Student: What surface does this 83-residue minibinder cover on its target, an LRRcap domain-containing protein from Spirurina?

Target: MEDRIQLERRGLEPNEVEHLNLDNIKAKRITGLSDEYKALKTLSMINVGLTSLEGLPNLPALKHLDLSDNKISKDLERLENCPSLTHLNLAGNNIIEIESLRPLASLRNLVSLDLFNCEVANVEKYRESVFKMLPALKWLDGYDKNDVDEEELTDDNNSYSGGGENEEDEEEDDAKPGLAYLDSSEVLQVQLLLLSI

Starting binder: PSLVEEYFKDERFLRMFLQWFFEKNGIKFTKELFKKFHKLAKAGDFDTIYRMLGIVSGKEGLSVEELRKEADKEVEEFLKELQ

Modelled complex:
């Protein structure tokens, strides 16, 4: 992770970096981030294999965090280190219980949360419980409180920078352990066909 | 009405069934695919739903009536697994 962070900084000092893409590396923990990343606005760590948020520093400017397709099950209190967060993608993680989301209630600016393909989304009264716990939240899994698609309500379709939107080709689970990734092109073609209908 | 027409009106059931069905057939289930099935179910376009389920399971060559019958069998199998 640390070597990838240095590459993705592209010679900027930590306090000058606004965007980091750390997708598809392999790590169980966050390493190489520090409180020096004061200007960081977007951070993506899709498909990294993270089991915890240990090592997540204070990121006061962070607005968009994508943690999709990891193995995070608990310890969401570390997200309190990111008080400006507006969009959080936790899709495809190991979150099972509504109570595991309680630390997110401290994020007063959190308007968009994605838990798609988490087991917690199968809990009875899931949507009601999440919106009750997180009253500032506008969108859960791309729908508002009235099950209206975020796409139909957004003021700007181009404002989607970190909300887990719409790389159907990129949502393919390449991190699936012990499986050959060579079949991914057939899966991708089926997904593209389904979306074209 | 078919089992698909009865059960796919329930958003939670629809999501759980599709997650199970796609995984069973080795196809990644995504939020965008869920949104598509959900809009079709709300519109009552079940013939398109049957064709899409056929594509996921490799049964594109069947008629819509045959695909409907196959889809109802899959719903029955899923319901048994919930027990």
């Amino acid at each position: 992770m640390e070597d990838r962070i240095q590459l993705e900084r592209r010679g900027l000092e930590p306090n000058e970096v606004e965007h980091l893409n750390l997708d598809n590396i392999k790590a169980k923990r966050i390493t190489g981030l520090s409180d020096e990343y004061k200007a960081l606005k977007t951070l993506s760590m899709i498909n990294v294999g993270l089991t915890s948020l240990e090592g997540l520093p204070n990121l006061p400017a962070l607005k968009h965090l994508d943690l999709s397709d990891n193995k995070i099950s608990k310890d969401l209190e570390r997200l309190e280190n990111c008080p400006s967060l507006t969009h959080l993608n936790l899709a495809g993680n190991n979150i099972i219980e509504i109570e595991s989301l309680r630390p997110l209630a401290s994020l007063r600016n959190l308007v968009s949360l994605d838990l798609f393909n988490c087991e917690v989304a199968n809990v009875e009264k899931y949507r009601e419980s999440v919106f009750k716990m997180l009253p500032a939240l506008k969108w859960l899994d791309g729908y508002d409180k009235n099950d209206v698609d975020e796409e139909e309500l957004t003021d700007d379709n181009n404002s989607y920078s970190g909300g887990g939107e719409n790389e159907e080709d990129e949502e393919e689970d390449d991190a699936k352990p012990g499986l050959a990734y060579l079949d991914s092109s057939e899966v991708l073609q089926v997904q593209l066909l389904l979306l074209s209908i | 009405p078919s089992l698909v027409e009865e059960y796919f009106k329930d958003e939670r059931f629809l999501r759980m069934f599709l997650q199970w069905f796609f995984e069973k057939n080795g196809i990644k289930f995504t939020k965008e695919l869920f949104k598509k099935f959900h809009k079709l179910a709300k519109a009552g376009d079940f013939d398109t739903i049957y064709r899409m389920l056929g594509i996921v399971s490799g049964k594109e060559g069947l008629s819509v009536e045959e695909l409907r019958k196959e889809a109802d069998k899959e719903v029955e199998e899923f319901l048994k697994e919930l027990q």

Tutor: It covers target loops around F116 and Y143, bordered by aspartates, and a hydrophobic helix around L194. All the structures and binding effects we discuss come from a predictive model, not from experiments. Each variant mutates the best binder so far, the baseline, and is compared with it.

Student: What do F34→L and K36→R, in helix 3, do?

Tutor: Computed binding goes far down, with no reliable pose. In the baseline, F34 packs against target F116, while K36 hydrogen-bonds to the backbone of target L194, L195 and I197. Keeping hydrophobicity and charge is apparently not enough, so shape may matter.

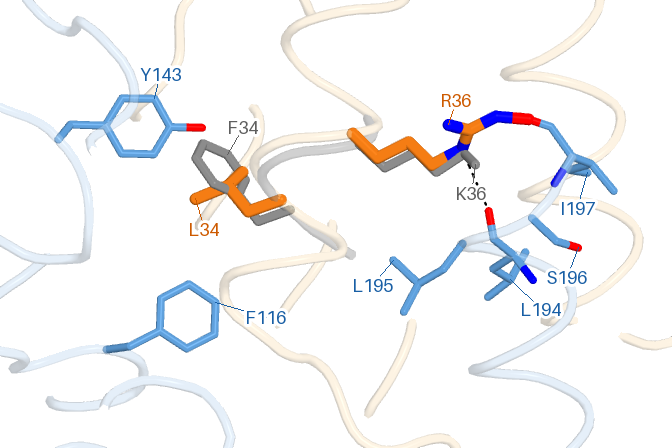
K36→R and F34→L, with old side chains gray, new ones orange, and target residues including F116 and L195 blue. Dashes in these pictures mark polar contacts in a single prediction; the text follows the consensus of the predictions, so the two can differ.

Student: And I27→W and F29→R, in the loop before helix 3, with K36→L?

Tutor: That variant ranks far lower and cannot be placed confidently. I27 normally meets target V190, and F29 target F116. Tryptophan may crowd, arginine brings charge to a nonpolar contact, and leucine's side chain cannot make K36's hydrogen bonds.

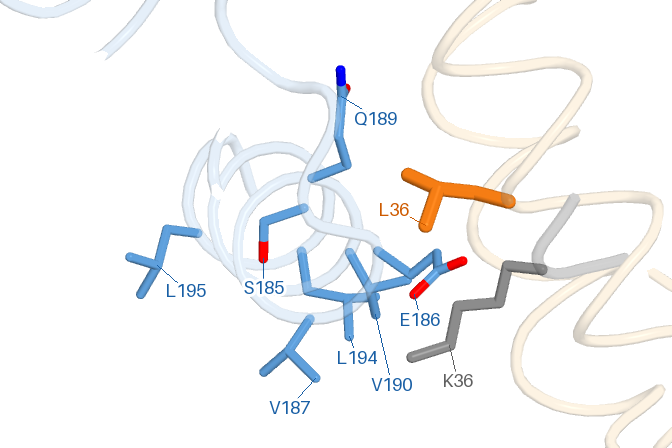
K36→L with target V190, L194 and L195.

Student: What about E11→Q, in helix 2, with F29→A?

Tutor: The pair is predicted to be harmless but no improvement, so the baseline stays. Q11 removes a negative charge beside target D147 and rests against it and target Y143. A29 gives up packing with target F116 but keeps its backbone hydrogen bond to target N117. A gain and a loss might cancel.

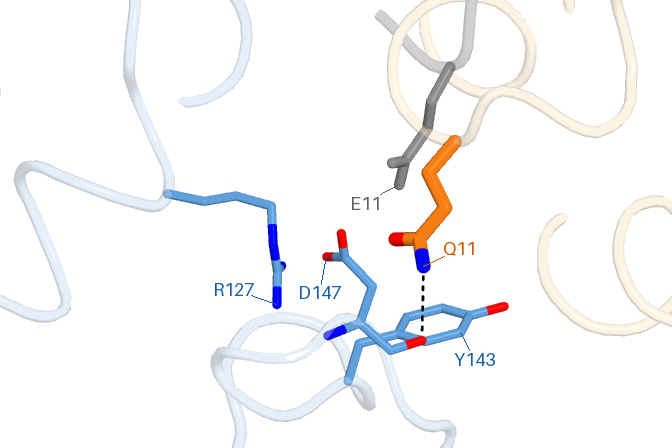
E11→Q with target R127, Y143 and D147.

Student: How do K31→L, K36→F and K42→Q fare, all in helix 3?

Tutor: The calculation strongly disfavors them and finds no dependable arrangement. Leucine cannot form K31's salt bridge with target D114, and phenylalanine lacks K36's amino group. K42 only grazes target D147, making it a less likely cause.

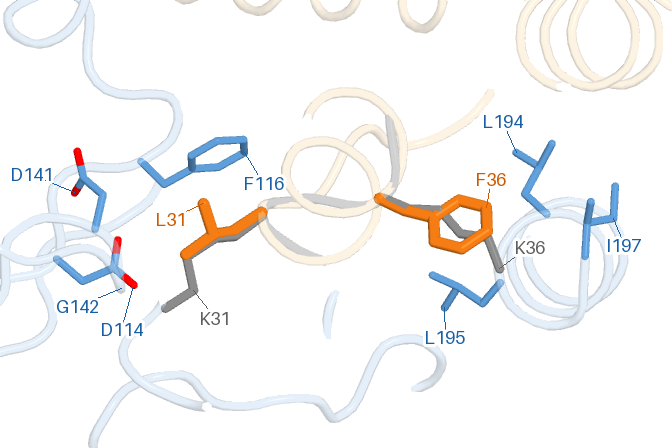
K36→F and K31→L, laid onto the baseline pose, with target D114, F116 and L195.

Student: What happens with Q19→G, K39→H and V56→H?

Tutor: They give a much poorer predicted binder with an uncertain pose. Glycine may loosen helix 2, where Q19 skims target N117 and N122. The histidines probably weaken K39's salt bridge with target D149 and, in helix 4, V56's nonpolar contact with target L194.

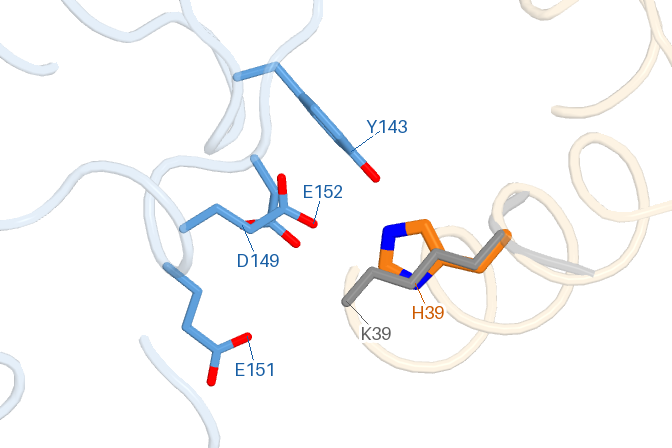
K39→H, laid onto the baseline pose, with target Y143 and D149.

Student: And F34→V, K36→M and I55→Y?

Tutor: These are predicted to be very harmful, leaving no trustworthy pose. Valine may fall short of target F116, methionine cannot donate lysine's hydrogen bonds, and tyrosine may be too bulky where I55, in helix 4, meets target L193 and L194. Every K36 replacement so far ranks far lower, but none comes alone.

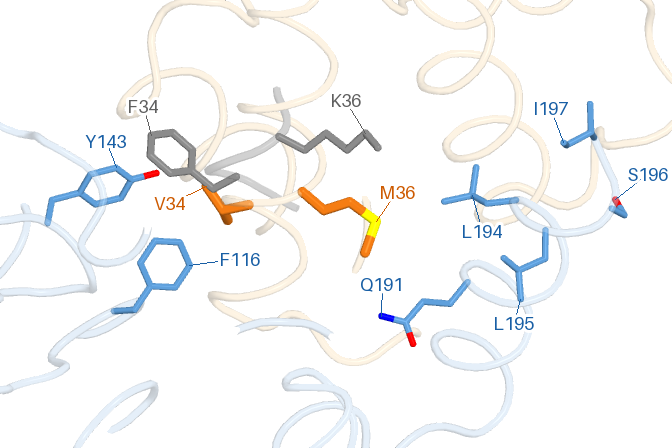
K36→M and F34→V with target F116, L194 and L195.

Student: What of K28→M, K39→E and V56→I?

Tutor: Computed binding drops sharply, and the placement is unresolved. The baseline has salt bridges from loop residue K28 to target D69 and from K39 to target D149. Neutralizing one lysine and reversing the other's charge probably suits this acidic surface poorly, though I56 might also crowd target L194.

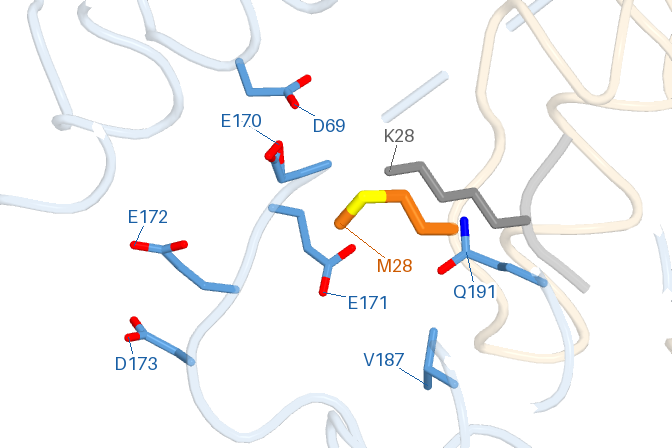
K28→M with target D69, E171 and Q191.

Student: How about E11→R, F13→Y and E32→Q?

Tutor: This variant ranks higher and becomes the baseline. R11 replaces a likely repulsion with a salt bridge to target D147, and packs against target Y143 and R127 despite the latter's like charge. In helix 3, Q32 hydrogen-bonds to target N166, and H38 now bonds to target D147. Y13 has no lasting target contact. R11 plausibly helps, though its share is not isolated.

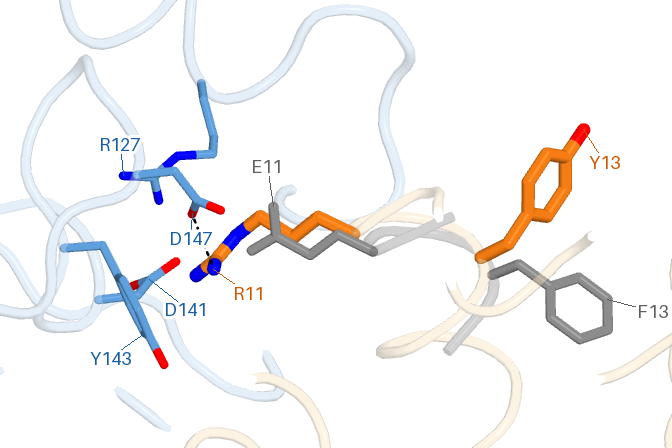
E11→R and F13→Y with target R127, Y143 and D147.

Student: What do the loop mutations I27→V and G61→D do?

Tutor: Computed binding is about unchanged, and neither is kept. The shorter valine loses target L182 but still reaches target V190, while position 61 stays out of the interface.

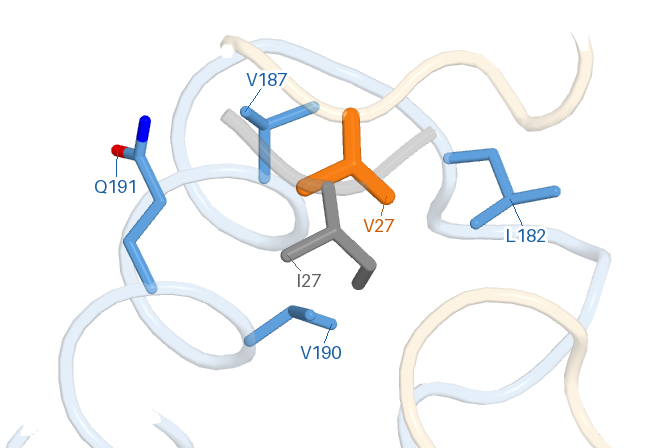
I27→V with target L182 and V190.

Student: And R15→Y, in helix 2, with F46→W, in helix 4?

Tutor: They make a far better predicted binder, and both join the baseline. Y15 keeps arginine's packing against target F116 and A121, but hydrogen-bonds to the backbone of target N117 instead of to target N122. Binder Q19 gains hydrogen bonds to both asparagines. An aromatic ring with a polar tip seems to suit this patch, although W46, without steady target contact, could help through the binder's fold.

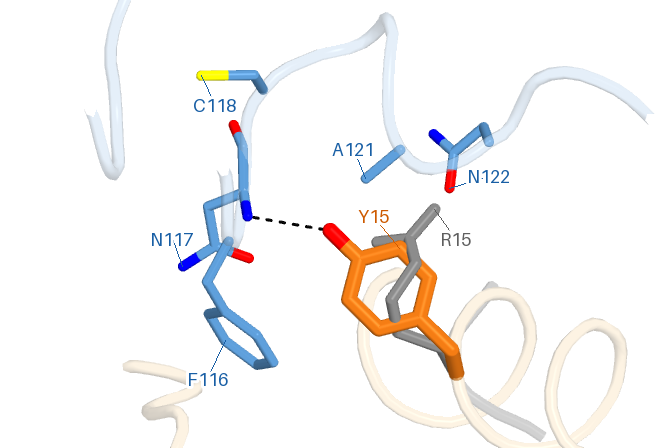
R15→Y with target F116, N117, A121 and N122.

Student: What about I27→V with T48→E and E60→S?

Tutor: The ranking hardly moves, so the baseline stands. V27 keeps target V190 but loses target V187 and Q191. In helix 4, E48 and M52 pick up target I197, with no evident net benefit. Loop position 60 makes no steady contact either way.

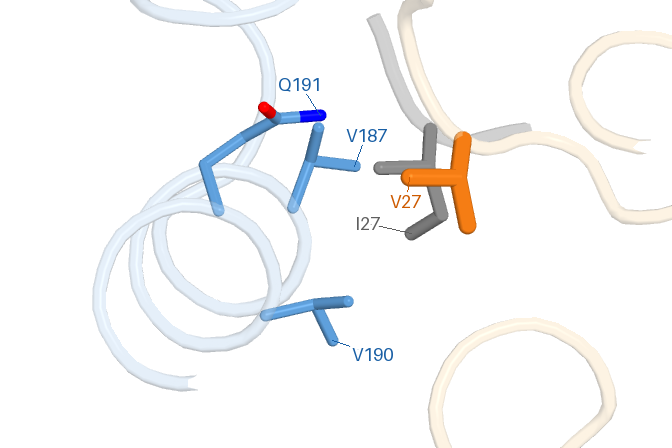
I27→V with target V187, V190 and Q191.

Student: How do K31→L and F34→M fare?

Tutor: They rank far lower. L31 still touches target F116 and D141 but loses the salt bridge to target D114. M34 keeps target F116 but loses target Y143, and binder H38 lets go of target D147. Hydrophobic contact alone seems a poor substitute for the charge, the ring or both.

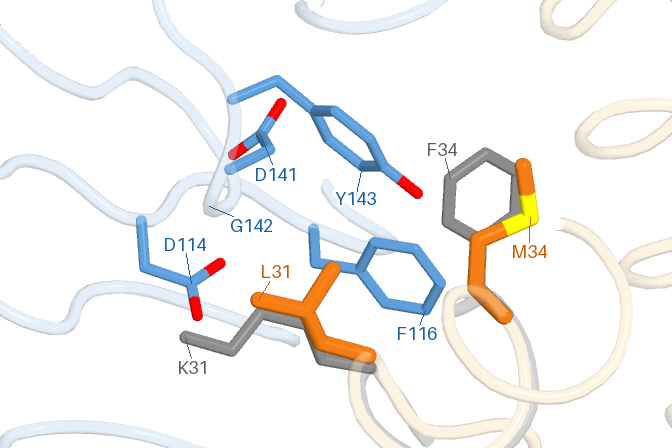
K31→L and F34→M with target D114, F116 and Y143.

Student: And K24→Q with Q32→E?

Tutor: Together they are predicted to be harmless, but are not carried forward. Position 24, in helix 2, lies outside the interface. In this baseline Q32 merely brushes target L195, as does glutamate, so the earlier bond to target N166 looks dispensable.

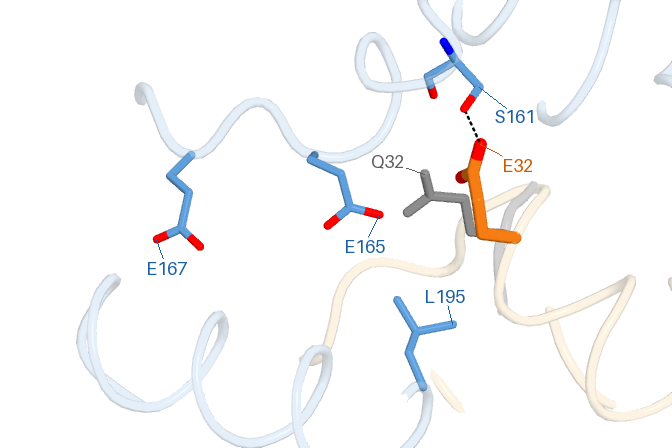
Q32→E with target E165, E167 and L195.

Student: What follows from K9→S, E23→K and K59→L?

Tutor: Computed binding stays about level, and the baseline is retained. Loop positions 9 and 59 and helix 2 position 23 have no persistent target contact before or after, which probably explains why their charges can change.

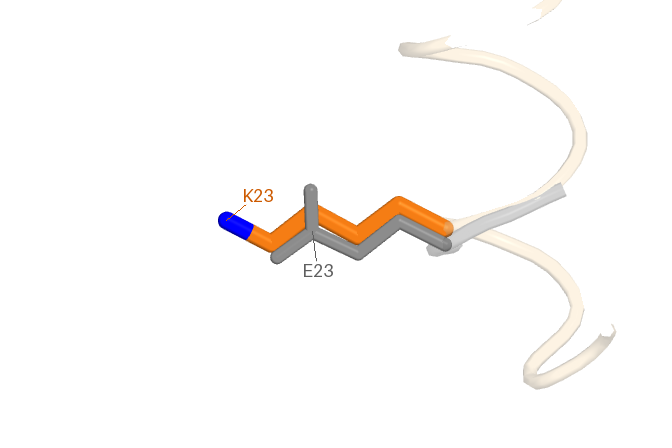
E23→K, with no target residue near enough to draw.

Student: What about Q19→I and K28→A?

Tutor: The calculation disfavors them. I19 loses the hydrogen bonds to target N117 and N122. A28 keeps its backbone bond to target Q191 but forfeits the salt bridge with target D69. Either polar loss could be responsible.

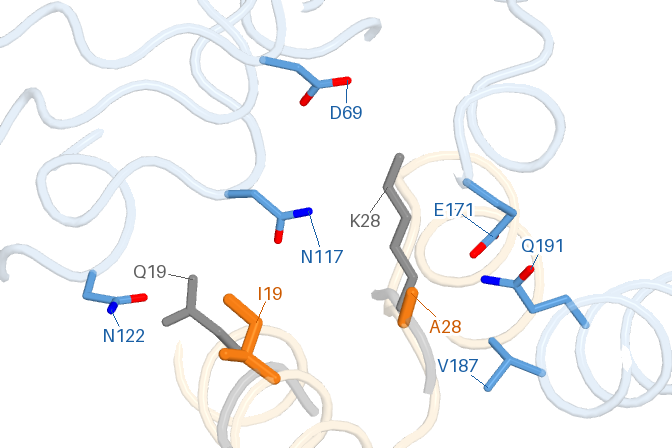
K28→A and Q19→I with target D69, N117 and N122.

Student: And L14→M, E23→K and I27→V?

Tutor: This variant ranks about even with the baseline, which stays. Positions 14 and 23, in helix 2, do not engage the target, and V27 again holds target V190. Isoleucine's extra reach appears unnecessary.

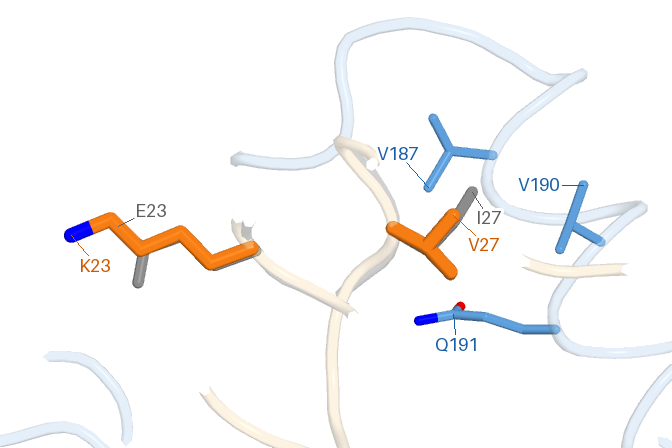
I27→V and E23→K with target V187, V190 and Q191.

Student: What do R11→K and Q32→R do?

Tutor: Computed binding goes down. K11 keeps the salt bridge to target D147 and the contact with target Y143, but stops packing against target R127 while remaining near its charge. R32 gains target L195, while binder H38 loses its hydrogen bond to target D147. Arginine's flat end may matter at position 11, though R32 could share the blame.

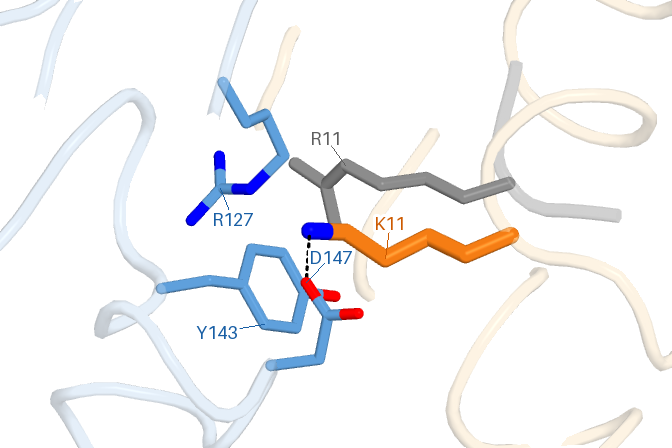
R11→K with target R127, Y143 and D147.

Student: How about R11→H with F29→A?

Tutor: That pair is predicted to be very harmful, with no credible pose. Histidine is shorter and mostly neutral, so it probably cannot keep R11's salt bridge with target D147. Alanine removes the ring that meets target F116. F29→A is tolerated alongside E11→Q, which casts suspicion on H11, but that comparison uses a different baseline.

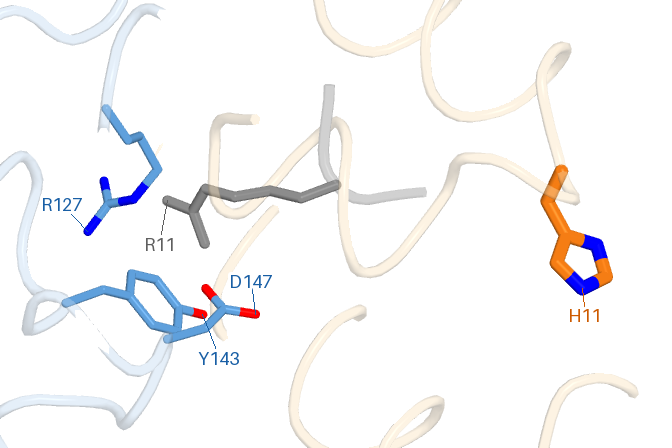
R11→H, laid onto the baseline pose, with target R127, Y143 and D147.

Student: Which design comes out best?

Tutor: The one carrying E11→R, F13→Y, R15→Y, E32→Q and F46→W. It ranks far above the start, and its predicted interface is confident.

Final binder: PSLVEEYFKDRRYLYMFLQWFFEKNGIKFTKQLFKKFHKLAKAGDWDTIYRMLGIVSGKEGLSVEELRKEADKEVEEFLKELQ

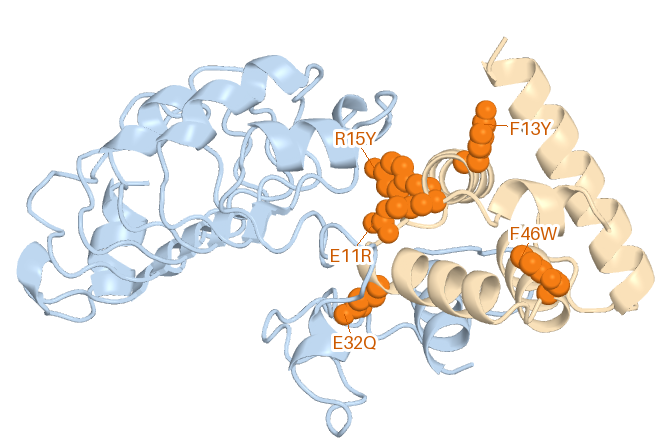
The whole final complex, with the target pale blue, the binder pale orange and side chains that differ from the start as orange spheres.

Student: So what does this target want from a binder?

Tutor: The predictions favor positive side chains facing its aspartates: binder R11 and K42 at target D147, K28 at target D69, K31 at target D114 and K35 at target D149. Around target F116 they favor aromatic rings, binder Y15 and F34 and less clearly F29, with Q19 hydrogen-bonding to target N117 and N122.

Against the target's hydrophobic helix, the favored design places nonpolar F22, L33, M52, I55 and V56, with isoleucine or valine at 27, while binder K36 bonds to the target backbone at that helix's end.

The predictions argue against removing those salt bridges, shortening R11, or replacing Q19, F34 or K36, even with similar residues. Since the mutations come in groups, each position's individual role remains an inference.